Mutating a nanobody against a putative pre-16S rRNA nuclease

The target is a putative pre-16S rRNA nuclease from the Parcubacteria group: MKYLGIDYGEKKVGLAIGDLETRIASPYKILINNKGLLEKIKDICVKEEISKIVVGLPLTLKSSTSKQTRSVLNFIEKLKKATYLEIIEQDERLSSVYAKSLLKEMKVKHMDDDVAAMIILQSYLDEM

Starting nanobody, numbered sequentially along the chain: EVQLVESGGGLVQAGGSLRLSCVASGITFGNKYQAWYRQPPGNERDWVATIRNDRTAYADSVKGRFTVSRDNAKNTLYLQMNSLEPEDTATYYCWDARYNIWGQGTLVTVSS

The two are predicted to dock like this:
Amino acid sequence: MKYLGIDYGEKKVGLAIGDLETRIASPYKILINNKGLLEKIKDICVKEEISKIVVGLPLTLKSSTSKQTRSVLNFIEKLKKATYLEIIEQDERLSSVYAKSLLKEMKVKHMDDDVAAMIILQSYLDEM
Amino acid sequence: EVQLVESGGGLVQAGGSLRLSCVASGITFGNKYQAWYRQPPGNERDWVATIRNDRTAYADSVKGRFTVSRDNAKNTLYLQMNSLEPEDTATYYCWDARYNIWGQGTLVTVSS
């Protein structure tokens, strides 16, 4: 069963792909966040036979939903309607500790959006 | 300087086989995280296969036909491609996660 990981941004959206059998997430693609975004994601979900989507959720420690978090939640609602797939909201705060253990194998100064999506998805797969 | 160099591409008839190589210099692959991608002519780059800690994953379109492997003694990543189809025609790229770097690509053309 294949899963899609998403790092949602206002200008760009990073995608990663993984499966439950191997528990490996891989960078997949970076998309422009424009009017065609949801249709491209839907096409990818069909092409790769995606059964579940994991979206990173940037939560604050102050408990209030930030503007960034609300933007991601809006995207998730549209994504549910476009794909009819189960959407998992992955808390990036907890994943940042787990993601740091994953990142010790990586020597990047700057993280591309699809690599960020891979870390989100990999954190979810490793928790299962 | 860190560099990845792909080779082994070429023209092959449908049903045929090729083995691609990606030699790393300036880094050691080890049992780390590498992948193959491909870019068909006039299209966006697609994920093909990943190897991490001796585990492998494949895009559905290549599963059962392609095999990714690594020879750490030669610091080389491989992609064995069997039962090639015209839709496998693309430039194939090697990628290393640690440095987030790409090779220059090697062209595979599958004729019918």

All structures and changes in binding described here are computed by a model, not measured.

The first mutant changes Ala57 to Ser in CDR2 and Arg98 to Ile in CDR3. Predicted binding is stronger, and it becomes the template. Where alanine only grazed the target, Ser57 hydrogen bonds to its Asp19. Ile98 keeps the packing on target Glu105 and the backbone hydrogen bond to target Lys107, while removing a positive charge beside that lysine. Either mutation could account for the gain.

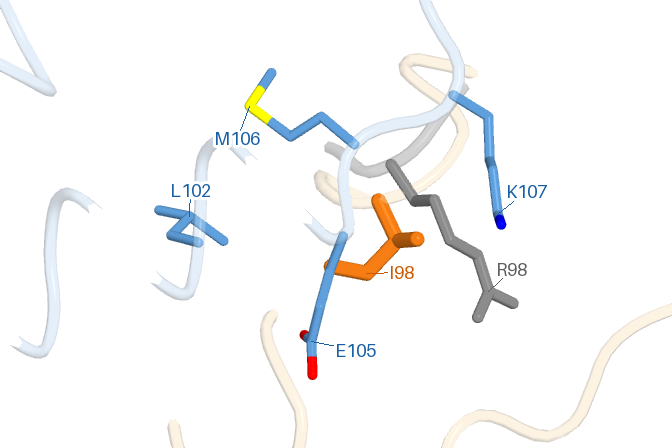
Arg98 to Ile near target Glu105 and Lys107, with the old side chain gray, the new one orange and target residues blue. Dashes in these pictures mark polar contacts in a single prediction; the description keeps to bonds found in a majority of the models.

Tyr33 to Arg in CDR1 comes with Ile98 to Met and Tyr99 to Phe in CDR3. The mutant scores far below the template. It cannot be placed reliably on the target, so its contacts are unknown. In the template, Tyr33 hydrogen bonds to the backbone of target Ala25, and both CDR3 residues touch target Lys107.

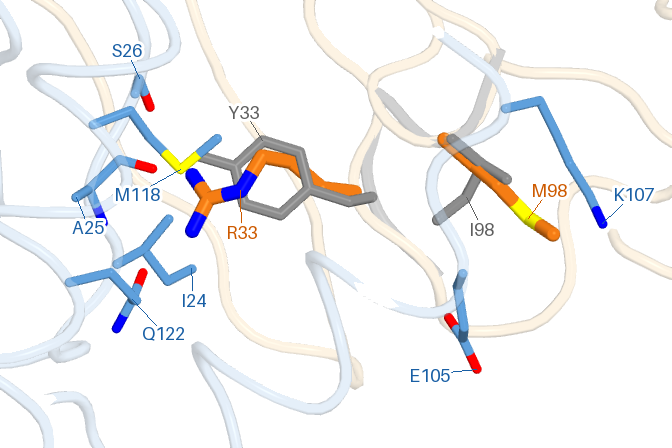
Tyr33 to Arg and Ile98 to Met, laid onto the template's pose near target Ala25, Glu105 and Lys107.

The next mutant combines Tyr33 to His, Thr50 to Arg and Tyr99 to Met. Predicted affinity is much lower, and no dependable binding mode emerges. In CDR2, Thr50 normally rests against target Ile24 and hydrogen bonds to target Ser26. Arginine may be too long for that site, although its effect is not isolated.

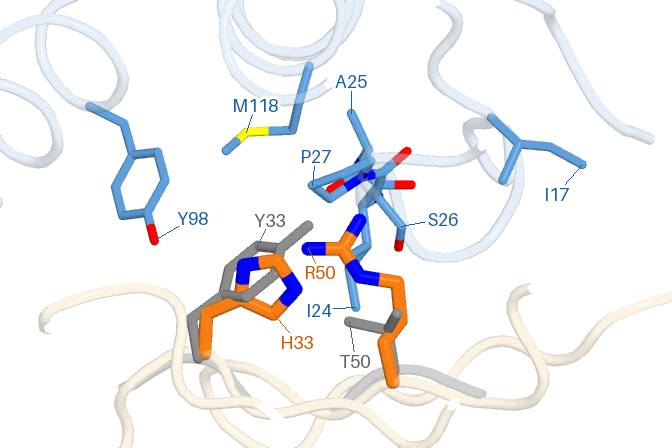
Tyr33 to His and Thr50 to Arg, overlaid on the template's pose beside target Ile24, Ala25 and Ser26.

Tyr99 to Phe alone leaves predicted binding about unchanged, and the template keeps tyrosine. Both rings lie against target Lys107, so the hydroxyl appears to contribute little.

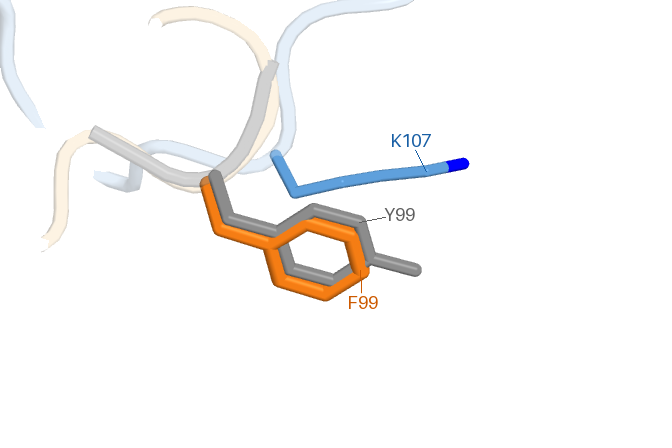
Tyr99 to Phe beside target Lys107.

Thr50 to Asn is joined by Ala97 to Met and Ile98 to Lys in CDR3. The combination is computed to be highly unfavorable, and its position on the target is uncertain. Ala97 had only a marginal contact with target Met106 to lose. Disturbing the bond from Thr50 to target Ser26, or returning a positive charge near target Lys107, could contribute.

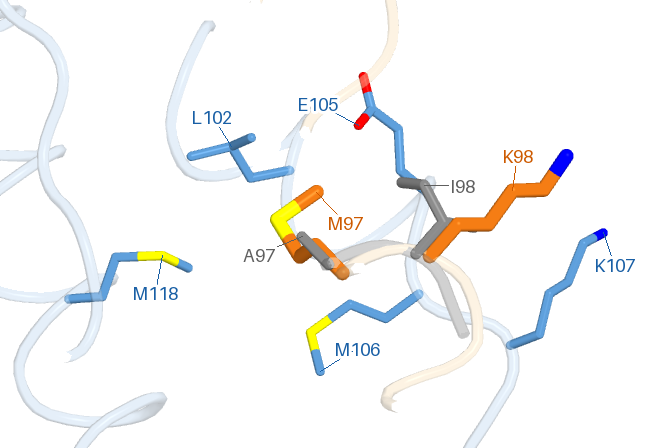
Ile98 to Lys and Ala97 to Met near target Glu105, Met106 and Lys107.

With Ser57 to Pro, the mutant scores about level with the template, so serine stays. Proline gives up the hydrogen bond to target Asp19 and instead contacts target Thr22 and Ile24, while binder Thr50 loses its packing on that isoleucine. The exchange seems to balance, which suggests that the bond is dispensable.

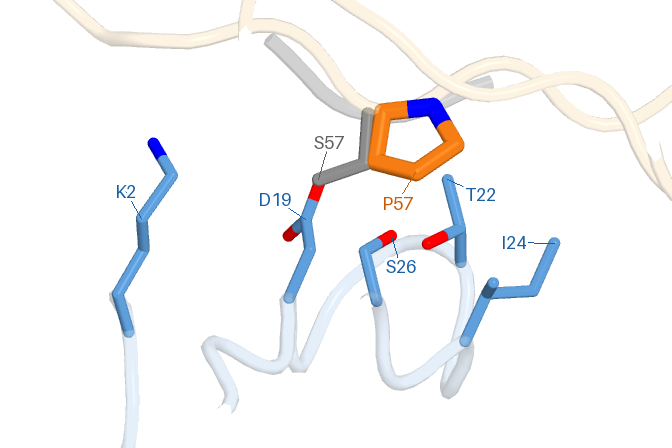
Ser57 to Pro among target Asp19, Thr22 and Ile24.

Thr50 to Gly and Arg55 to Lys both fall in CDR2. The modelled interaction gets much weaker, with no trustworthy placement. Glycine has no hydroxyl for target Ser26. Lysine may not reproduce the way Arg55 lies along target Thr22 and Ile24 and hydrogen bonds to the Thr22 backbone. The two effects cannot be separated.

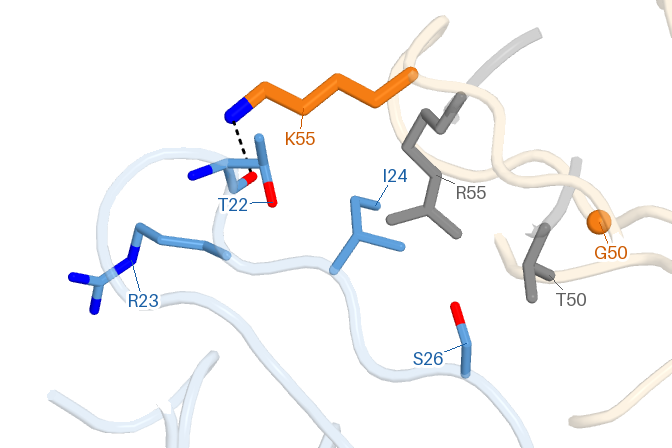
Arg55 to Lys and Thr50 to Gly near target Thr22, Ile24 and Ser26.

Another CDR2 mutant pairs Thr50 to His with Thr56 to Gly. Predicted binding is far weaker, and the complex is again poorly defined. Thr56 only skims target Thr22 and Ile24, so disruption of Thr50's contacts is a plausible cause, though glycine could also loosen the loop.

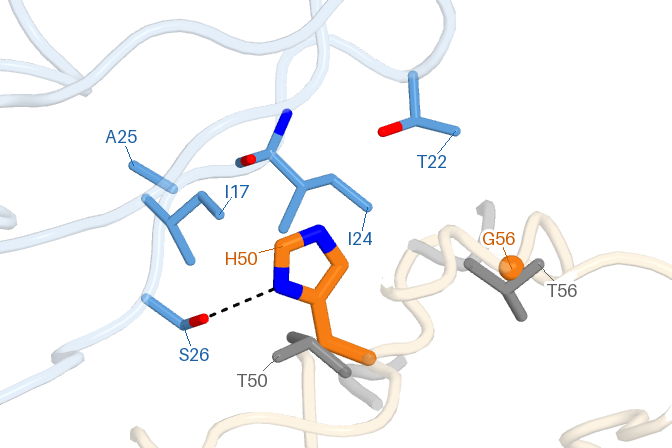
Thr50 to His and Thr56 to Gly with target Thr22, Ile24 and Ser26.

For Tyr99 to Arg, predicted affinity is lower. A ring that rested on target Lys107 gives way to a positive charge close to that lysine. Repulsion and lost packing are the likely costs, and a regained contact between binder Tyr33 and target Met118 does not offset them.

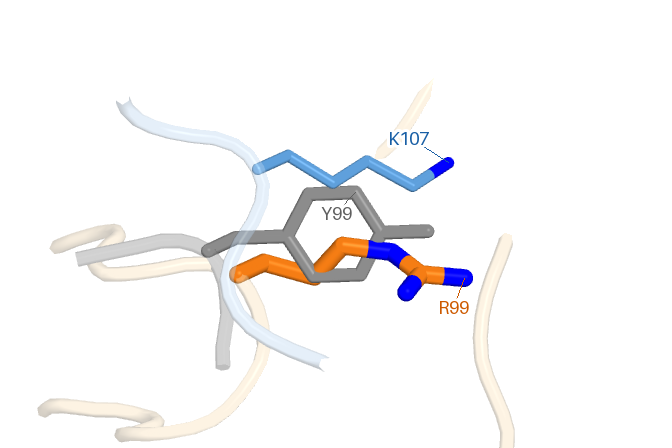
Tyr99 to Arg next to target Lys107.

Ala97 to Phe is computed to be favorable and enters the template. Alanine scarcely reached target Met106, whereas the phenyl ring packs against target Leu102, Met106 and Met118. These residues form a hydrophobic patch, and covering it with a large nonpolar side chain probably explains the gain, even though binder Arg52 loses its packing on target Tyr98.

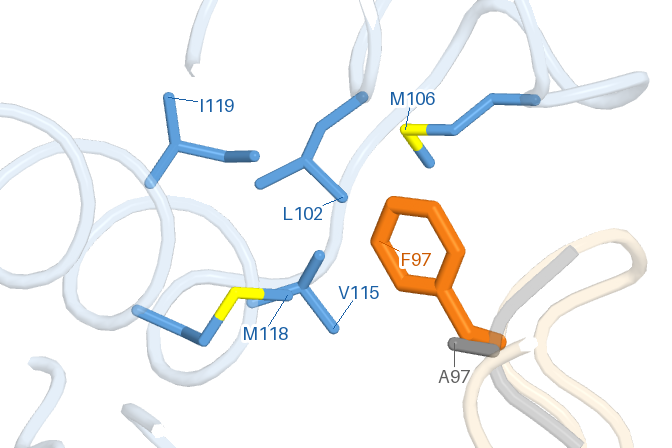
Ala97 to Phe among target Leu102, Met106 and Met118.

Ala59 to Arg in CDR2 makes little difference to predicted affinity and is not kept. Alanine makes almost no contact, while arginine forms a salt bridge with target Glu48 but also approaches target Lys47. Attraction and repulsion may roughly cancel.

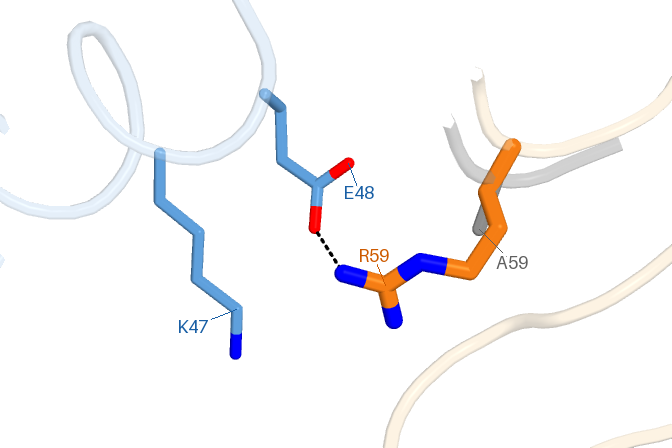
Ala59 to Arg beside target Lys47 and Glu48.

Tyr58 to Val in CDR2 is combined with Phe97 to Arg. This mutant scores far below the template. Val58 retains the backbone hydrogen bond to target Lys2. Arg97 still touches target Leu102 and Met118 and adds a salt bridge to Glu105, but leaves Met106. Binder Asn100 also loses its hydrogen bond to target Asp112. Placing a charge on the hydrophobic patch may cost more than the bridge returns, although removing the Tyr58 ring could matter too.

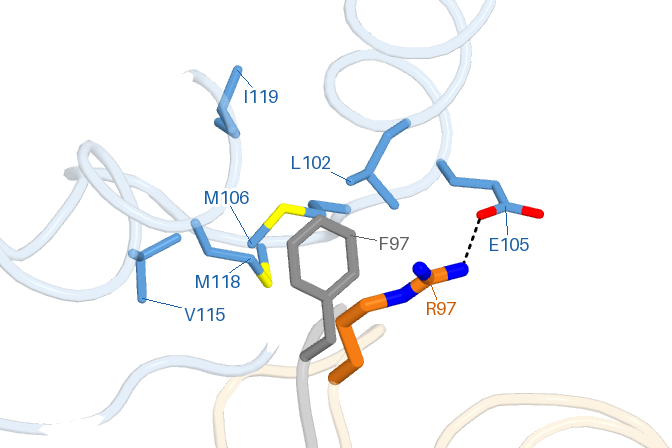
Phe97 to Arg with target Leu102, Glu105, Met106 and Met118.

With Thr50 to Gln alone, predicted binding is much weaker, and the model cannot settle on a complex. This time the effect belongs to position 50. Glutamine can form hydrogen bonds, but its longer side chain probably cannot fit against target Ile24 and Ser26 as compact threonine does.

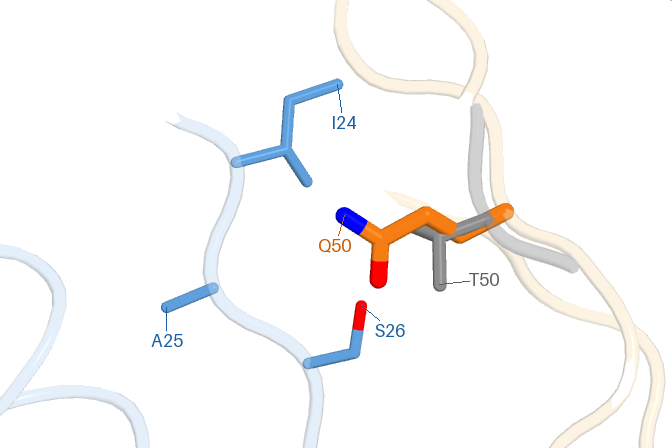
Thr50 to Gln, placed on the template's pose near target Ile24, Ala25 and Ser26.

The next mutant carries Thr50 to Val, Ile98 to Gln and Tyr99 to Asp. The modelled interaction gets weaker. Valine, shaped like threonine, stays against target Ile24 but cannot hydrogen bond to Ser26. Gln98 retains only the backbone bond to target Lys107, and Asp99 hardly reaches that lysine. New bonds from binder Tyr33 and Trp47 to target Ser26, and a salt bridge from binder Arg52 to target Glu105, do not make up the difference.

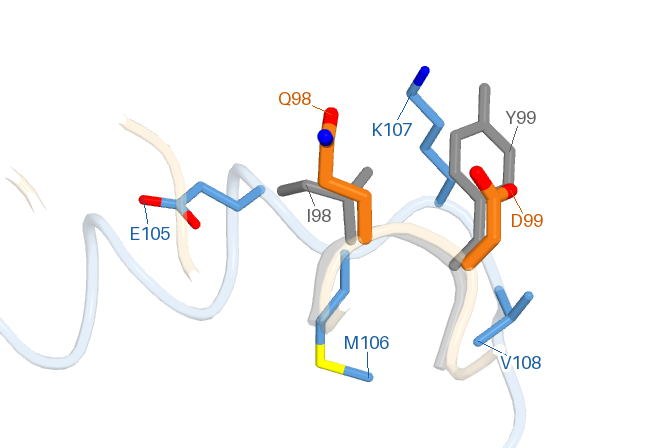
Ile98 to Gln and Tyr99 to Asp near target Glu105, Lys107 and Val108.

Ile98 to Ser is paired with Tyr99 to Glu. Predicted affinity is higher, and both mutations are carried forward. Ser98 sheds isoleucine's packing but holds the backbone bond to target Lys107. Glu99 lies against that lysine, as tyrosine did, and adds a salt bridge to it, apparently helped by being one carbon longer than aspartate. The bridge is a plausible source of the gain, but it is not isolated, and the backbone of binder Thr56 also gains a hydrogen bond to target Thr22.

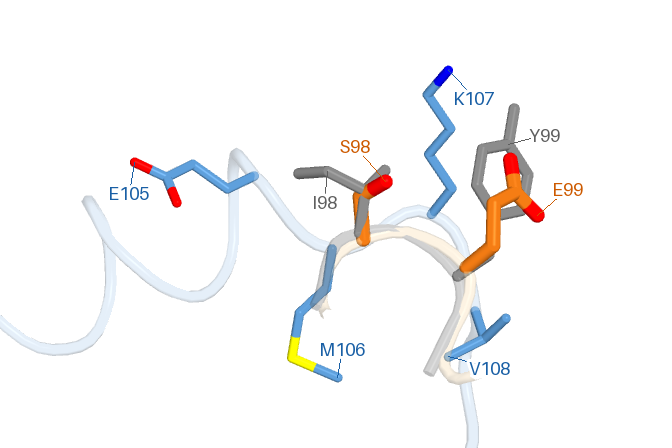
Ile98 to Ser and Tyr99 to Glu near target Glu105, Lys107 and Val108.

Ser98 to His scores below the template. Histidine preserves the backbone bond to target Lys107 and adds packing on target Glu105. Elsewhere, binder Thr56 loses its bond to target Thr22, while binder Lys32 is no longer close to the like charge of Lys107. These mixed changes do not clearly explain the result.

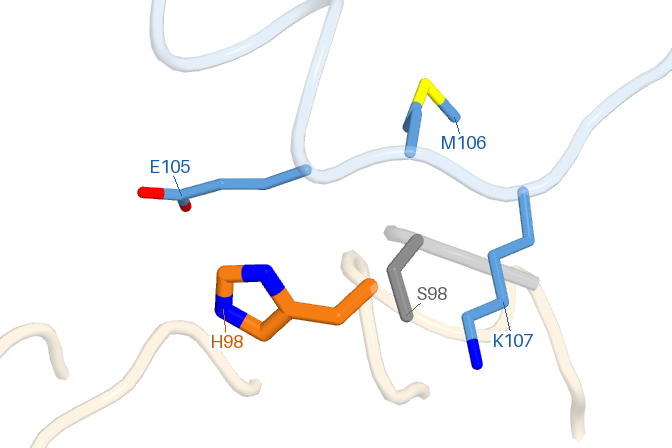
Ser98 to His beside target Glu105, Met106 and Lys107.

Tyr58 to Arg together with Phe97 to Ile is computed to be unfavorable. Arg58 maintains the backbone bond to target Lys2. In the template, Phe97 covers target Glu105, Met106, Val115 and Met118, but Ile97 contacts target Pro27 instead. Backbone bonds from binder Arg45, Thr56 and Ser98 also disappear. The shorter, branched side chain may be unable to span the patch, though Arg58 could share responsibility.

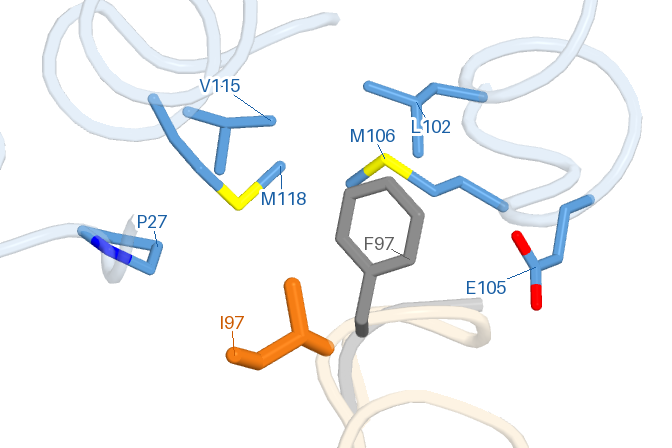
Phe97 to Ile with target Pro27, Met106, Val115 and Met118.

A CDR1 mutant changes Asn31 to Asp, Lys32 to Gly and Tyr33 to Gln. The modelled interaction gets stronger, making this the template. Position 31 has no lasting contact before or after, and Gln33 preserves tyrosine's hydrogen bond to the backbone of target Ala25. Gly32 removes a positive charge near target Lys107. Reduced repulsion may explain the gain, but no single mutation can be credited.

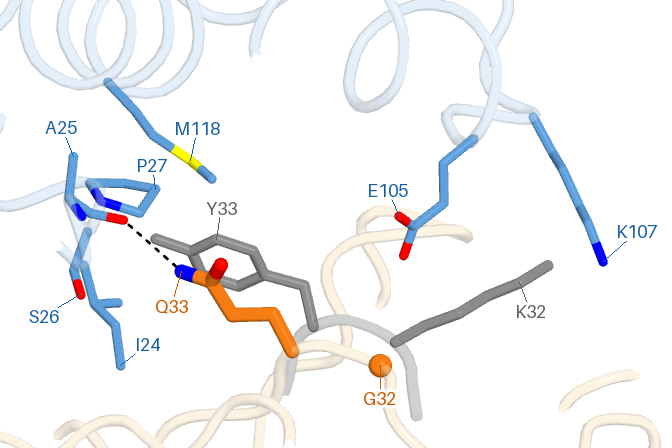
Tyr33 to Gln and Lys32 to Gly near target Ala25, Glu105 and Lys107.

When Ser57 to Arg accompanies Phe97 to His, predicted affinity is far lower. No reliable complex is obtained, so any explanation rests on the old contacts. Arginine may crowd the place where Ser57 meets target Asp19, and the more polar histidine may be a poor match for target Leu102, Met106 and Met118.

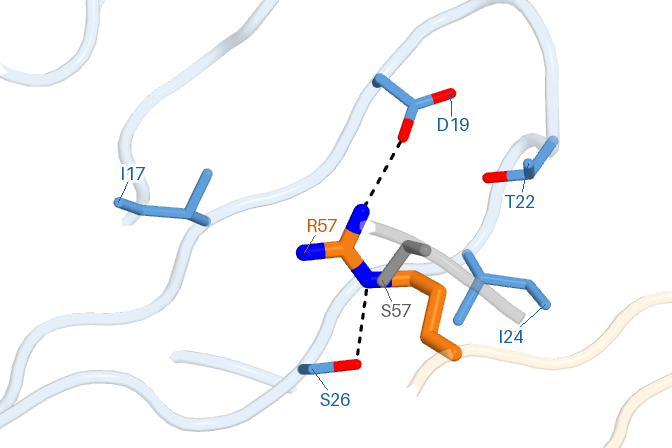
Ser57 to Arg among target Asp19, Thr22 and Ile24.

The best design overall carries Asn31 to Asp, Lys32 to Gly, Tyr33 to Gln, Ala57 to Ser, Ala97 to Phe, Arg98 to Ser and Tyr99 to Glu. Its predicted binding is far stronger than that of the starting nanobody, and its interface is modelled with confidence.

Final sequence: EVQLVESGGGLVQAGGSLRLSCVASGITFGDGQQAWYRQPPGNERDWVATIRNDRTSYADSVKGRFTVSRDNAKNTLYLQMNSLEPEDTATYYCWDFSENIWGQGTLVTVSS

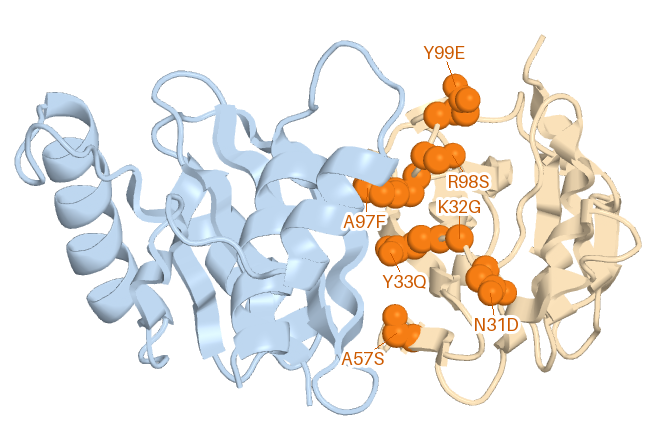
The whole final complex, with the target pale blue, the binder pale orange and side chains that differ from the start as orange spheres.

Against this target, the predictions favor a CDR3 with a large, nonpolar ring at position 97, covering target Leu102, Met106 and Met118. Mutants that replace this phenylalanine with arginine, isoleucine or histidine all score lower, though each carries a second mutation. Around target Lys107, the favored arrangement is glutamate at 99, a backbone hydrogen bond from 98, where serine scores above histidine, and no positive charge at 99 or, less certainly, at 32.

Along target residues 24 to 26, the predictions favor a compact hydroxyl side chain at binder position 50. Every mutant that replaces Thr50 scores lower, and only the one with similarly shaped valine retains a defined complex. Glutamine or tyrosine at 33 can bond to the backbone of target Ala25, and a small residue such as serine or proline suits position 57.

The remaining modelled contacts include binder Tyr37, Trp47 and Trp95 around target Ser26 to Tyr28, the acidic framework residues Glu44 and Asp46 paired with target Lys29, and binder Arg52 and Asn100 bonded to target Glu105 and Asp112, respectively. No mutant tests these positions, so the case for keeping them rests on the predicted structure alone.